# Redesigning a nanobody against a MarR family regulator, one mutant at a time

The target is a DNA-binding MarR family transcriptional regulator from the bacterium *Prosthecobacter*, and the sequence modelled here may be only one domain of it. MarR proteins are a well-known group of bacterial transcription regulators.

Target sequence: MNLQIEIIRILREAVGHPLLLSVLRAQVDVRVRPRPLKAVVDDALSNLSAKGYIIESPNELDDADPYYQLDEKGEAFAAKQRL

The binder is a nanobody, a single antibody domain that usually grips its target with three loops, CDR1, CDR2 and CDR3.

Starting nanobody: EVQLQASGGGFVQPGGSLRLSCAASGYTYGRYRMGWFRQAPGKEREFVSAIILSIRPTTYYADSVKGRFTISRDNSKNTVYLQMNSLRAEDTATYYCAPVFVEDDEVVPSGYNYWGQGTQVTVSS

Folding the sequences together gives this model.
């Protein structure tokens, strides 16, 4: 299954609520088979962020565990794909 | 809405240094994907540098500025900096900051509605 699409789907299901990176990783680990390596997930997050599909927000309680949510291109993609 | 404010320009001799600042009121854009562009009179606006903040922060530089310019951020503020060293006459331009994203391995502005007045950098030989 396409990892980047599943990340977008997970964030779409949060309905505008940013998700902690730790929560997003846990959802990916539940949904994606075979289970992706951490580095593969990190590559996907970096790529989606660079391309404007998702955006990272600071977590003042733990800067190693930021928030993610869909950005403008991600919302448009999810709507077009009926996710 | 994002409001962008570029500052820190000035007059400098060749070989000199300046640090530009870009502050954004919509903190999401100011912290995560920001770039610098410049335009000299009679020339097209060109890409200078960008920083994309993610789980693996990435910086981008135009070939003409690599090794001389450094883009960075202030962790405590919605501010992105461009440190410009070893300045040359051809660096003379109005410098603008804008939100960006990557498309086909190129850094592009997210929208043209965010361009401010810019800050003038003049390098006189």
């Amino acid at each position: 299954m396409n990892l980047q699409i599943e990340i977008i789907r997970i964030l779409r299901e949060a309905v505008g609520h940013p998700l902690l990176l730790s929560v997003l990783r846990a959802q990916v680990d539940v949904r994606v088979r075979p289970r992706p390596l951490k580095a593969v997930v990190d590559d996907a997050l970096s790529n989606l962020s660079a391309k404007g599909y998702i955006i990272e927000s600071p977590n003042e309680l733990d800067d190693a565990d930021p928030y993610y949510q869909l950005d403008e291109k991600g919302e448009a993609f999810a709507a077009k794909q009926r996710l | 809405e994002v409001q962008l404010q570029a500052s820190g320009g000035g007059f400098v001799q060749p070989g000199g240094s300046l640090r530009l600042s870009c502050a954004a009121s919509g903190y999401t854009y100011g912290r995560y994907r920001m770039g610098w562009f410049r335009q000299a009179p009679g020339k097209e606006r060109e890409f200078v540098s960008a920083i994309i903040l993610s789980i693996r922060p990435t910086t981008y530089y135009a070939d003409s500025v690599k090794g001389r310019f450094t883009i960075s951020r202030d962790n405590s503020k919605n501010t992105v900096y461009l440190q410009m060293n070893s300045l040359r006459a051809e660096d003379t331009a109005t410098y603008y900051c804008a939100p960006v994203f990557v498309e086909d391995d190129e850094v592009v502005p997210s929208g043209y509605n965010y361009w401010g007045q810019g800050t003038q950098v003049t390098v006189s030989s």

Residues are numbered sequentially along each chain, not by an antibody scheme. All structures and binding outcomes below were computed, not measured.

The starting design was not given a settled position on the target, so its contacts could not be read with any trust. It served as the first reference. Each mutant was compared with the reference of the moment and replaced it only if predicted to bind better.

## 1. S54D

This replacement put a negatively charged aspartate where the binder had a small, polar serine, in CDR2. The mutant was predicted to bind worse, so the starting design remained the reference. Neither version had a dependable pose, so the contacts cannot explain the result.

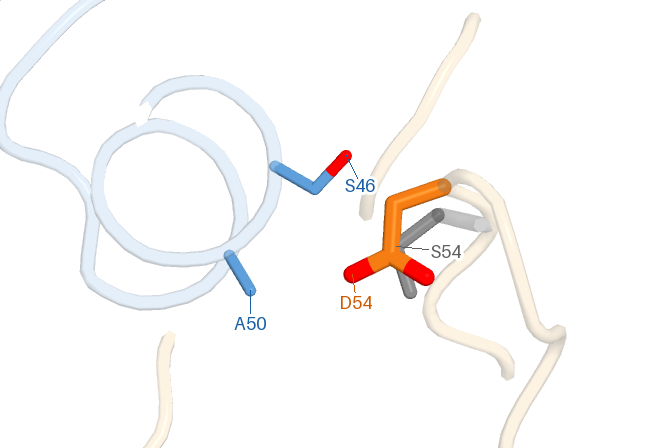
Close-up of S54D, with the old side chain in gray, the new one in orange and the target's S46 and A50 in blue; the old binder is laid onto the new pose. In every panel, a dashed line is a polar contact in that particular model; a bond that most other predictions lack is treated as absent in the text.

## 2. R33Q

In CDR1, the binder's R33 became glutamine, which is polar but uncharged. Computed binding went down, and the reference did not change. The loss of a positive charge may have mattered, but with no reliable pose before or after, that is only a guess.

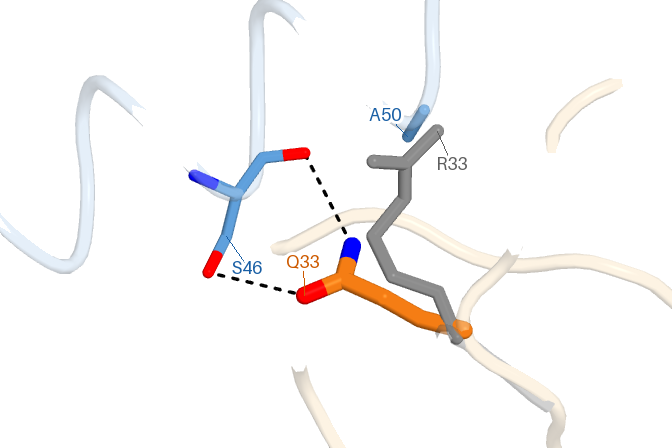
Close-up of R33Q, with the target's S46 and A50 drawn and the old binder laid onto the new pose.

## 3. I55V and F101W

Two replacements came together: I55V trimmed a greasy side chain in CDR2, and F101W swapped one aromatic residue for a larger one in CDR3. The pair was favored by the calculation and became the new reference.

The binder now had a pose that could be read. V55 nestled against the target's L21, D42 and L45, and its backbone hydrogen-bonded to Y68. W101 lay against K51, G52, E72 and K73. Tryptophan's broad ring probably suits that wide patch, though this mutant cannot divide the credit between the two changes.

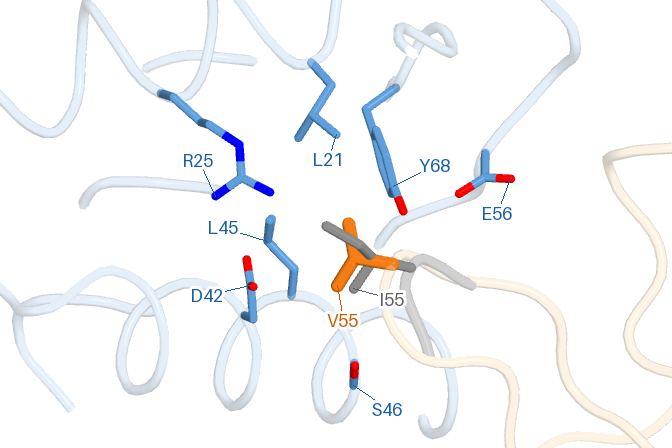
Close-up of I55V, with the target's L21, R25, D42, L45, S46, E56 and Y68 drawn.

## 4. G30K, Y32G and L53Y

This mutant made three replacements: G30K and Y32G in CDR1, and L53Y in CDR2. The modelled interaction got stronger, and all three were carried forward.

G30 had made only slight contact with the target's E56, S57 and P58, whereas K30 formed a salt bridge with D71. Position 32 stayed at the edge of the interface, lightly touching I55 and now E56. Y53 kept the loose contact with S49 and added one with E56. The binder's K77, in the framework, also came to rest on P58. Opposite charges make K30 a plausible contributor, but the three effects were not separated.

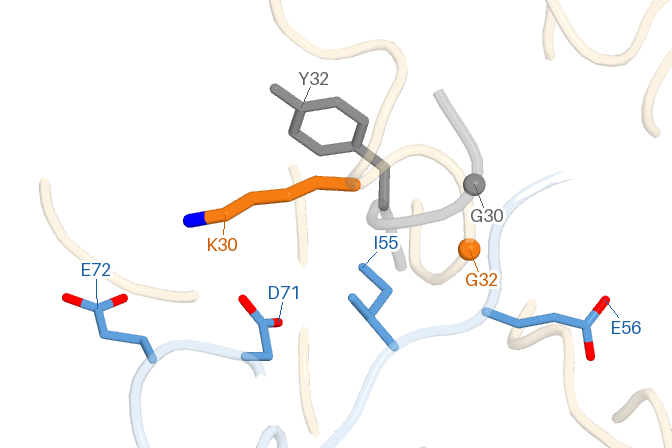
Close-up of G30K and Y32G, with the target's I55, E56, D71 and E72 drawn and the old binder laid onto the new pose.

## 5. V102I

Here a CDR3 valine became isoleucine, a slightly larger residue of the same greasy type. Computed binding was essentially unchanged, and the reference stayed in place. Both side chains rested on the target's A50, and both versions kept the backbone-to-backbone hydrogen bond with it. The extra bulk seems to have found nothing new to touch.

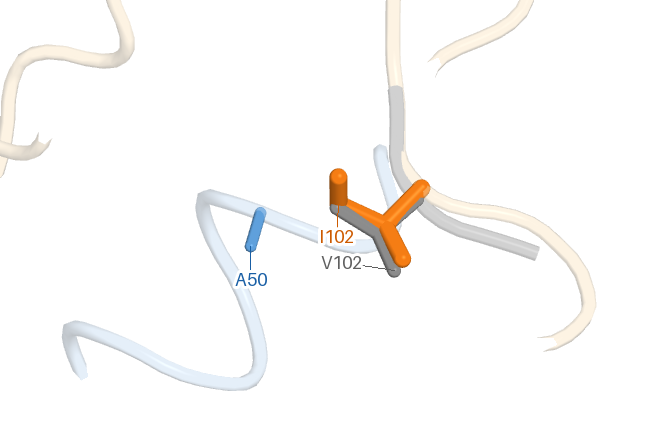
Close-up of V102I, with the target's A50 drawn.

## 6. Y29I

In CDR1, a large aromatic tyrosine gave way to the smaller, purely greasy isoleucine. The mutant was predicted to bind better and became the reference. Y29 had only grazed the target's I55, E56, S57 and Q69, and I29 made no steady contact at all. The contacts therefore do not explain the gain; at most, they suggest that the tyrosine was doing little there.

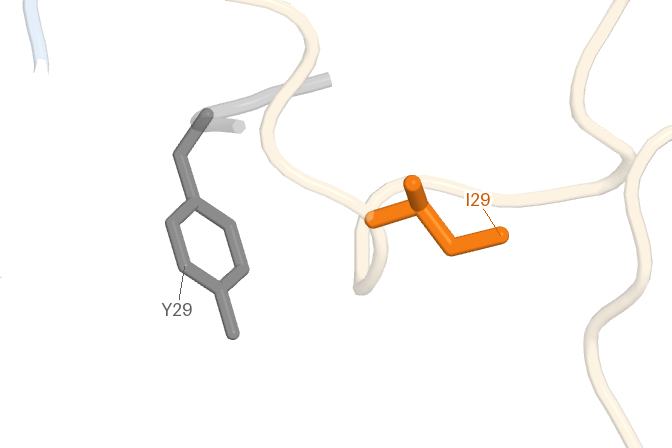
Close-up of Y29I, where no target residue is close enough to be drawn.

## 7. I52F, Y53I and S54T

Three neighboring CDR2 residues changed at once: I52F brought in an aromatic ring, Y53I removed one, and S54T added a little bulk. The set was expected to hurt binding badly, and the reference was kept.

On paper, little was lost. F52 still sat against the target's A50, I53 still brushed S49 and E56, and T54 even gained a hydrogen bond to S46. The contacts do not account for so large a drop, and no single replacement can be blamed.

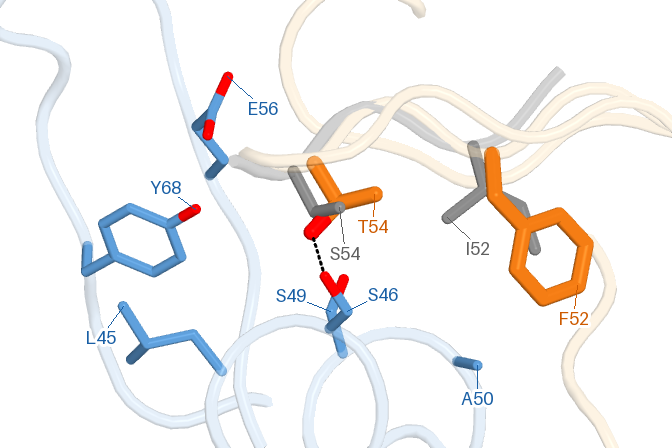
Close-up of S54T and I52F, with the target's L45, S46, S49, A50, E56 and Y68 drawn.

## 8. K30V and E103A

Both replacements removed a charge: K30V a positive one in CDR1, E103A a negative one in CDR3. The pair was strongly disfavored by the calculation, so neither was kept. In the reference, K30 lay along the target's I55 and Q69, while E103 formed a salt bridge with K73. The mutant had no trustworthy pose. Losing charged partners is a likely reason, but the two losses cannot be told apart.

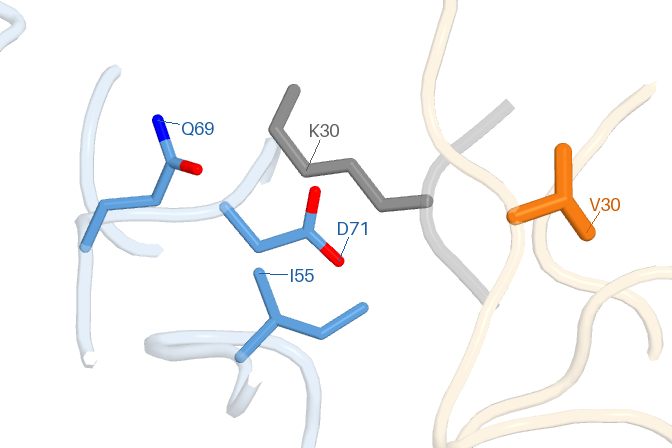
Close-up of K30V, with the target's I55, Q69 and D71 drawn and the variant laid onto the earlier design's pose.

## 9. P57V

This CDR2 replacement exchanged a rigid proline for valine. The modelled interaction came out about as strong as before, and the reference stood. Neither residue made steady contact with the target. The binder's neighboring R56 did pick up a hydrogen bond to S46, with no clear benefit.

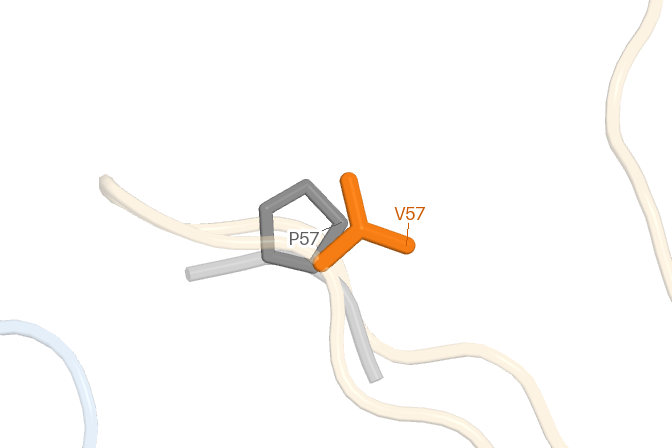
Close-up of P57V, where no target residue is close enough to be drawn.

## 10. E103W

At E103 in CDR3, the negative charge was replaced by a large aromatic ring. Computed binding went down sharply, and E103 was retained. The glutamate had been paired with the target's K73; the tryptophan mutant had no pose worth reading. Tryptophan cannot supply the negative charge that lysine pairs with, which probably explains at least part of the loss.

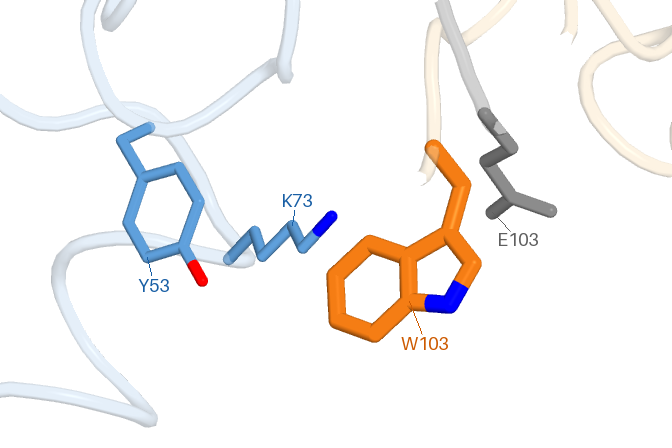
Close-up of E103W, with the target's Y53 and K73 drawn.

## 11. S54F

The small serine in CDR2 became a bulky phenylalanine. The mutant was predicted to bind far worse, and the reference held. S54 had sat lightly among the target's S46, S49, E56 and Y68, while the mutant lost its dependable pose. A large ring was probably too big for this spot.

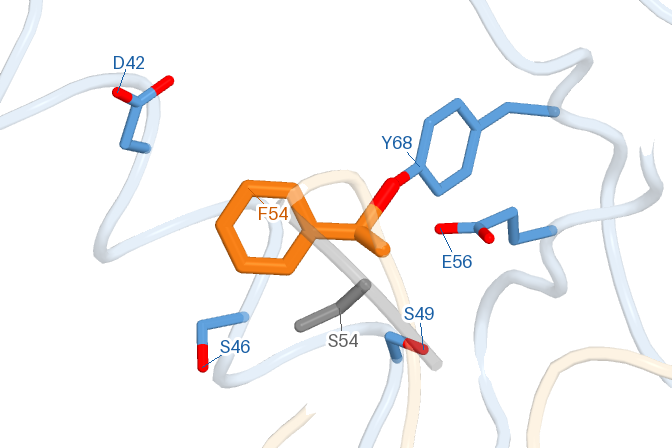
Close-up of S54F, with the target's D42, S46, S49, E56 and Y68 drawn.

## 12. G32L

In CDR1, glycine, which has no side chain, was replaced by greasy leucine. This was expected to hurt binding, and G32 stayed. L32 still only skimmed the target's I55 and no longer reached E56. Around it, the binder's K30 left I55 and formed a salt bridge with E60, while R31 settled on S57 and hydrogen-bonded to Q69. The added bulk may have disturbed the loop, and these new contacts did not make up for it.

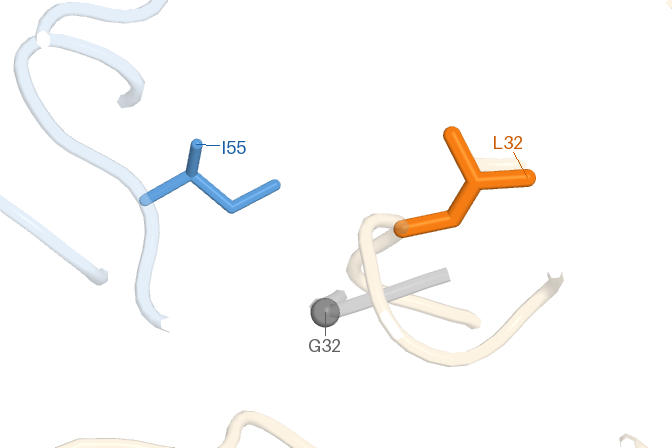
Close-up of G32L, with the target's I55 drawn and the old binder laid onto the new pose.

## 13. R33L and I52L

R33L took a positive charge out of CDR1, while I52L exchanged one greasy side chain for another of similar size in CDR2. Together they were predicted to weaken binding greatly, and the reference was unchanged.

R33 had been busy: its side chain hydrogen-bonded to the backbone of the target's S49 and I54, lay on A50 and formed a salt bridge with D71. I52 also rested on A50. The mutant had no reliable pose. Leucine cannot replace arginine's charge or hydrogen bonds, so R33L is the likelier culprit, though the pair was not separated.

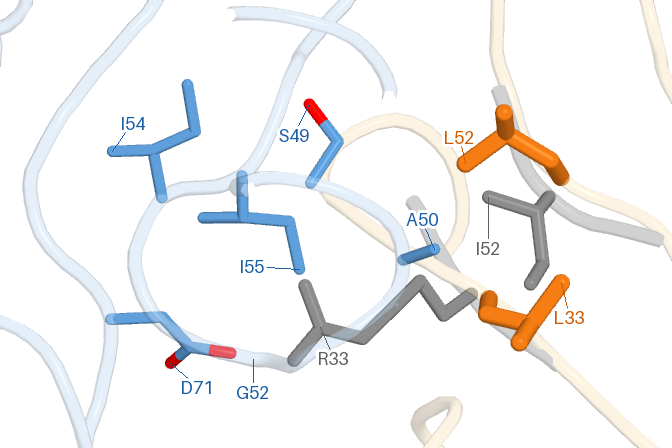
Close-up of R33L and I52L, with the target's S49, A50, G52, I54, I55 and D71 drawn and the variant laid onto the earlier design's pose.

## 14. V55Y

A compact valine in CDR2 became a large tyrosine. The replacement was heavily disfavored by the calculation, and V55 was kept. Y55 still touched the target's L21 and gained a hydrogen bond to R25, but it lost D42 and L45, and its backbone bonded to E56 instead of Y68. The binder's K30 also moved from I55 to P58, and R31 settled on S57. Tyrosine was probably too large to fit as valine had.

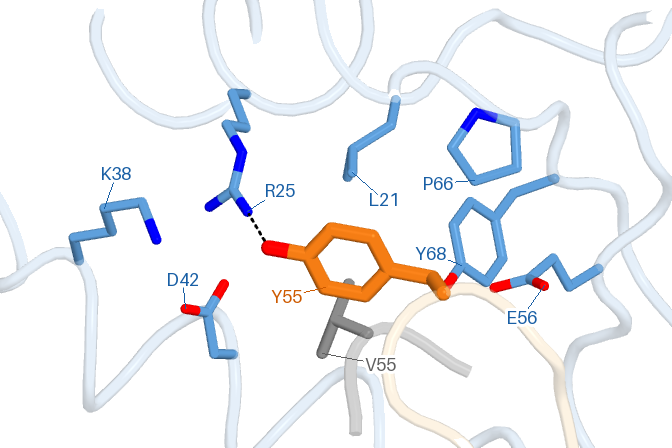
Close-up of V55Y, with the target's L21, R25, K38, D42, E56, P66 and Y68 drawn.

## 15. W101A

This replacement cut the CDR3 tryptophan back to a single methyl group. Computed binding fell steeply, and W101 stayed. The ring had covered the target's K51, G52, E72 and K73, while A101 only brushed A50, K51 and G52. The binder's S54 moved onto S46, which was no remedy. The lost aromatic surface is the simplest explanation.

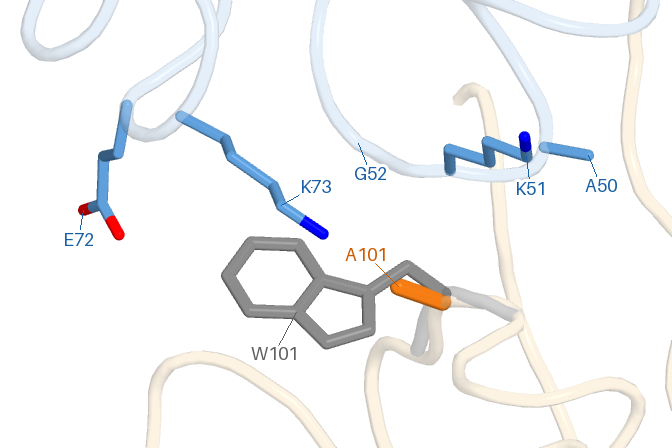
Close-up of W101A, with the target's A50, K51, G52, E72 and K73 drawn.

## 16. S54G

Serine 54 in CDR2 was reduced to glycine, leaving no side chain. The mutant was predicted to bind better and became the reference. G54 itself touched less, keeping only light contact with the target's E56 and Y68. Nearby, however, the binder's Y53 now lay against E56, and its framework R73 formed a salt bridge with the same residue. A smaller residue may have given these neighbors room.

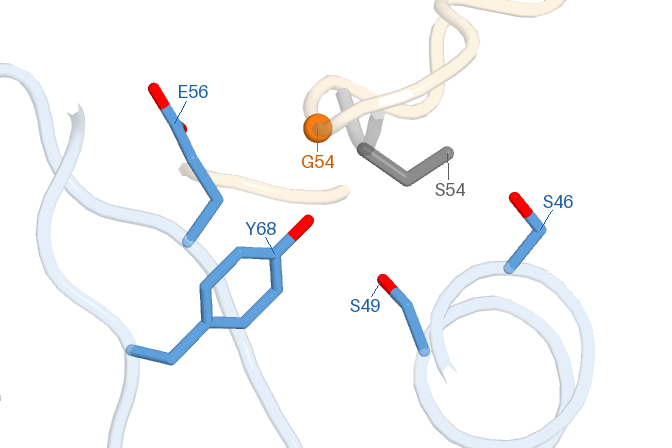
Close-up of S54G, with the target's S46, S49, E56 and Y68 drawn.

## 17. P57V

The proline-to-valine replacement was tried again, now beside G54. This time the modelled interaction got weaker, and P57 was kept. Neither residue touched the target steadily, but the binder's Y53 lost its hold on E56 and R56 came away from D42. Proline's stiffness may help to hold this stretch of CDR2 in place.

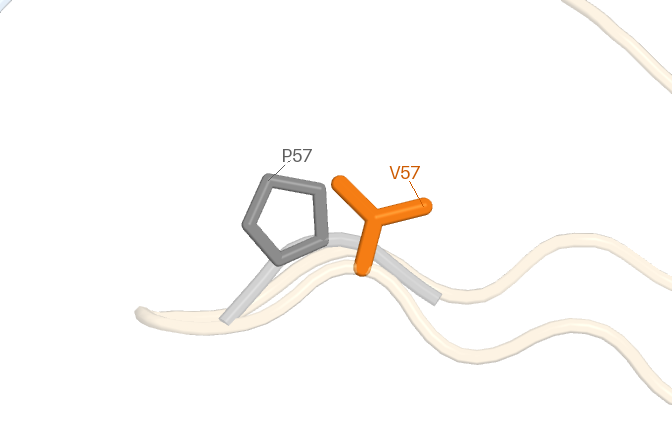
Close-up of P57V, where no target residue is close enough to be drawn.

## The final design

The overall best was mutant 16, which carried Y29I, G30K, Y32G, L53Y, S54G, I55V and F101W. It was predicted to bind far better than the starting design, with a confidently modelled interface.

Final nanobody: EVQLQASGGGFVQPGGSLRLSCAASGYTIKRGRMGWFRQAPGKEREFVSAIIYGVRPTTYYADSVKGRFTISRDNSKNTVYLQMNSLRAEDTATYYCAPVWVEDDEVVPSGYNYWGQGTQVTVSS

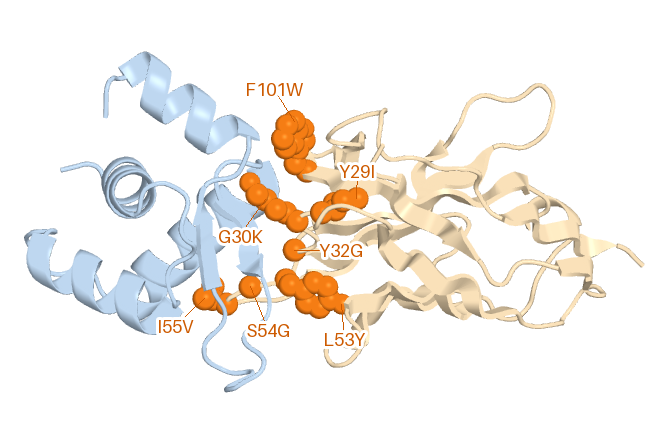
The whole final complex, with the target in pale blue, the binder in pale orange and the side chains that differ from the start as orange spheres.

## What this target wants from a binder

The predictions favor charge on the binder where the target offers its opposite. R33 and K30 both reach the target's D71, R56 pairs with D43, R73 with E56, and E103 with K73. Both uncharged replacements at E103 were predicted to be costly, as were both at R33, though one at each position came with a second change. K30 was gained and lost only in company, so its own share is less certain.

Position 101 favors a broad aromatic side chain over K51, G52, E72 and K73. Position 55 favors a compact, greasy one against L21, D42 and L45. At 102, valine and isoleucine serve equally well on A50. Position 52 also rests on A50, but its replacements were never tested alone.

Glycine looks best at 54, where every larger residue tried fared worse, and it also beat leucine at 32. Y53 appears useful against E56, though it was never isolated. P57 is best left alone beside G54. The main things to avoid are bulk at 32, 54 and 55, and the loss of charge at 33 and 103.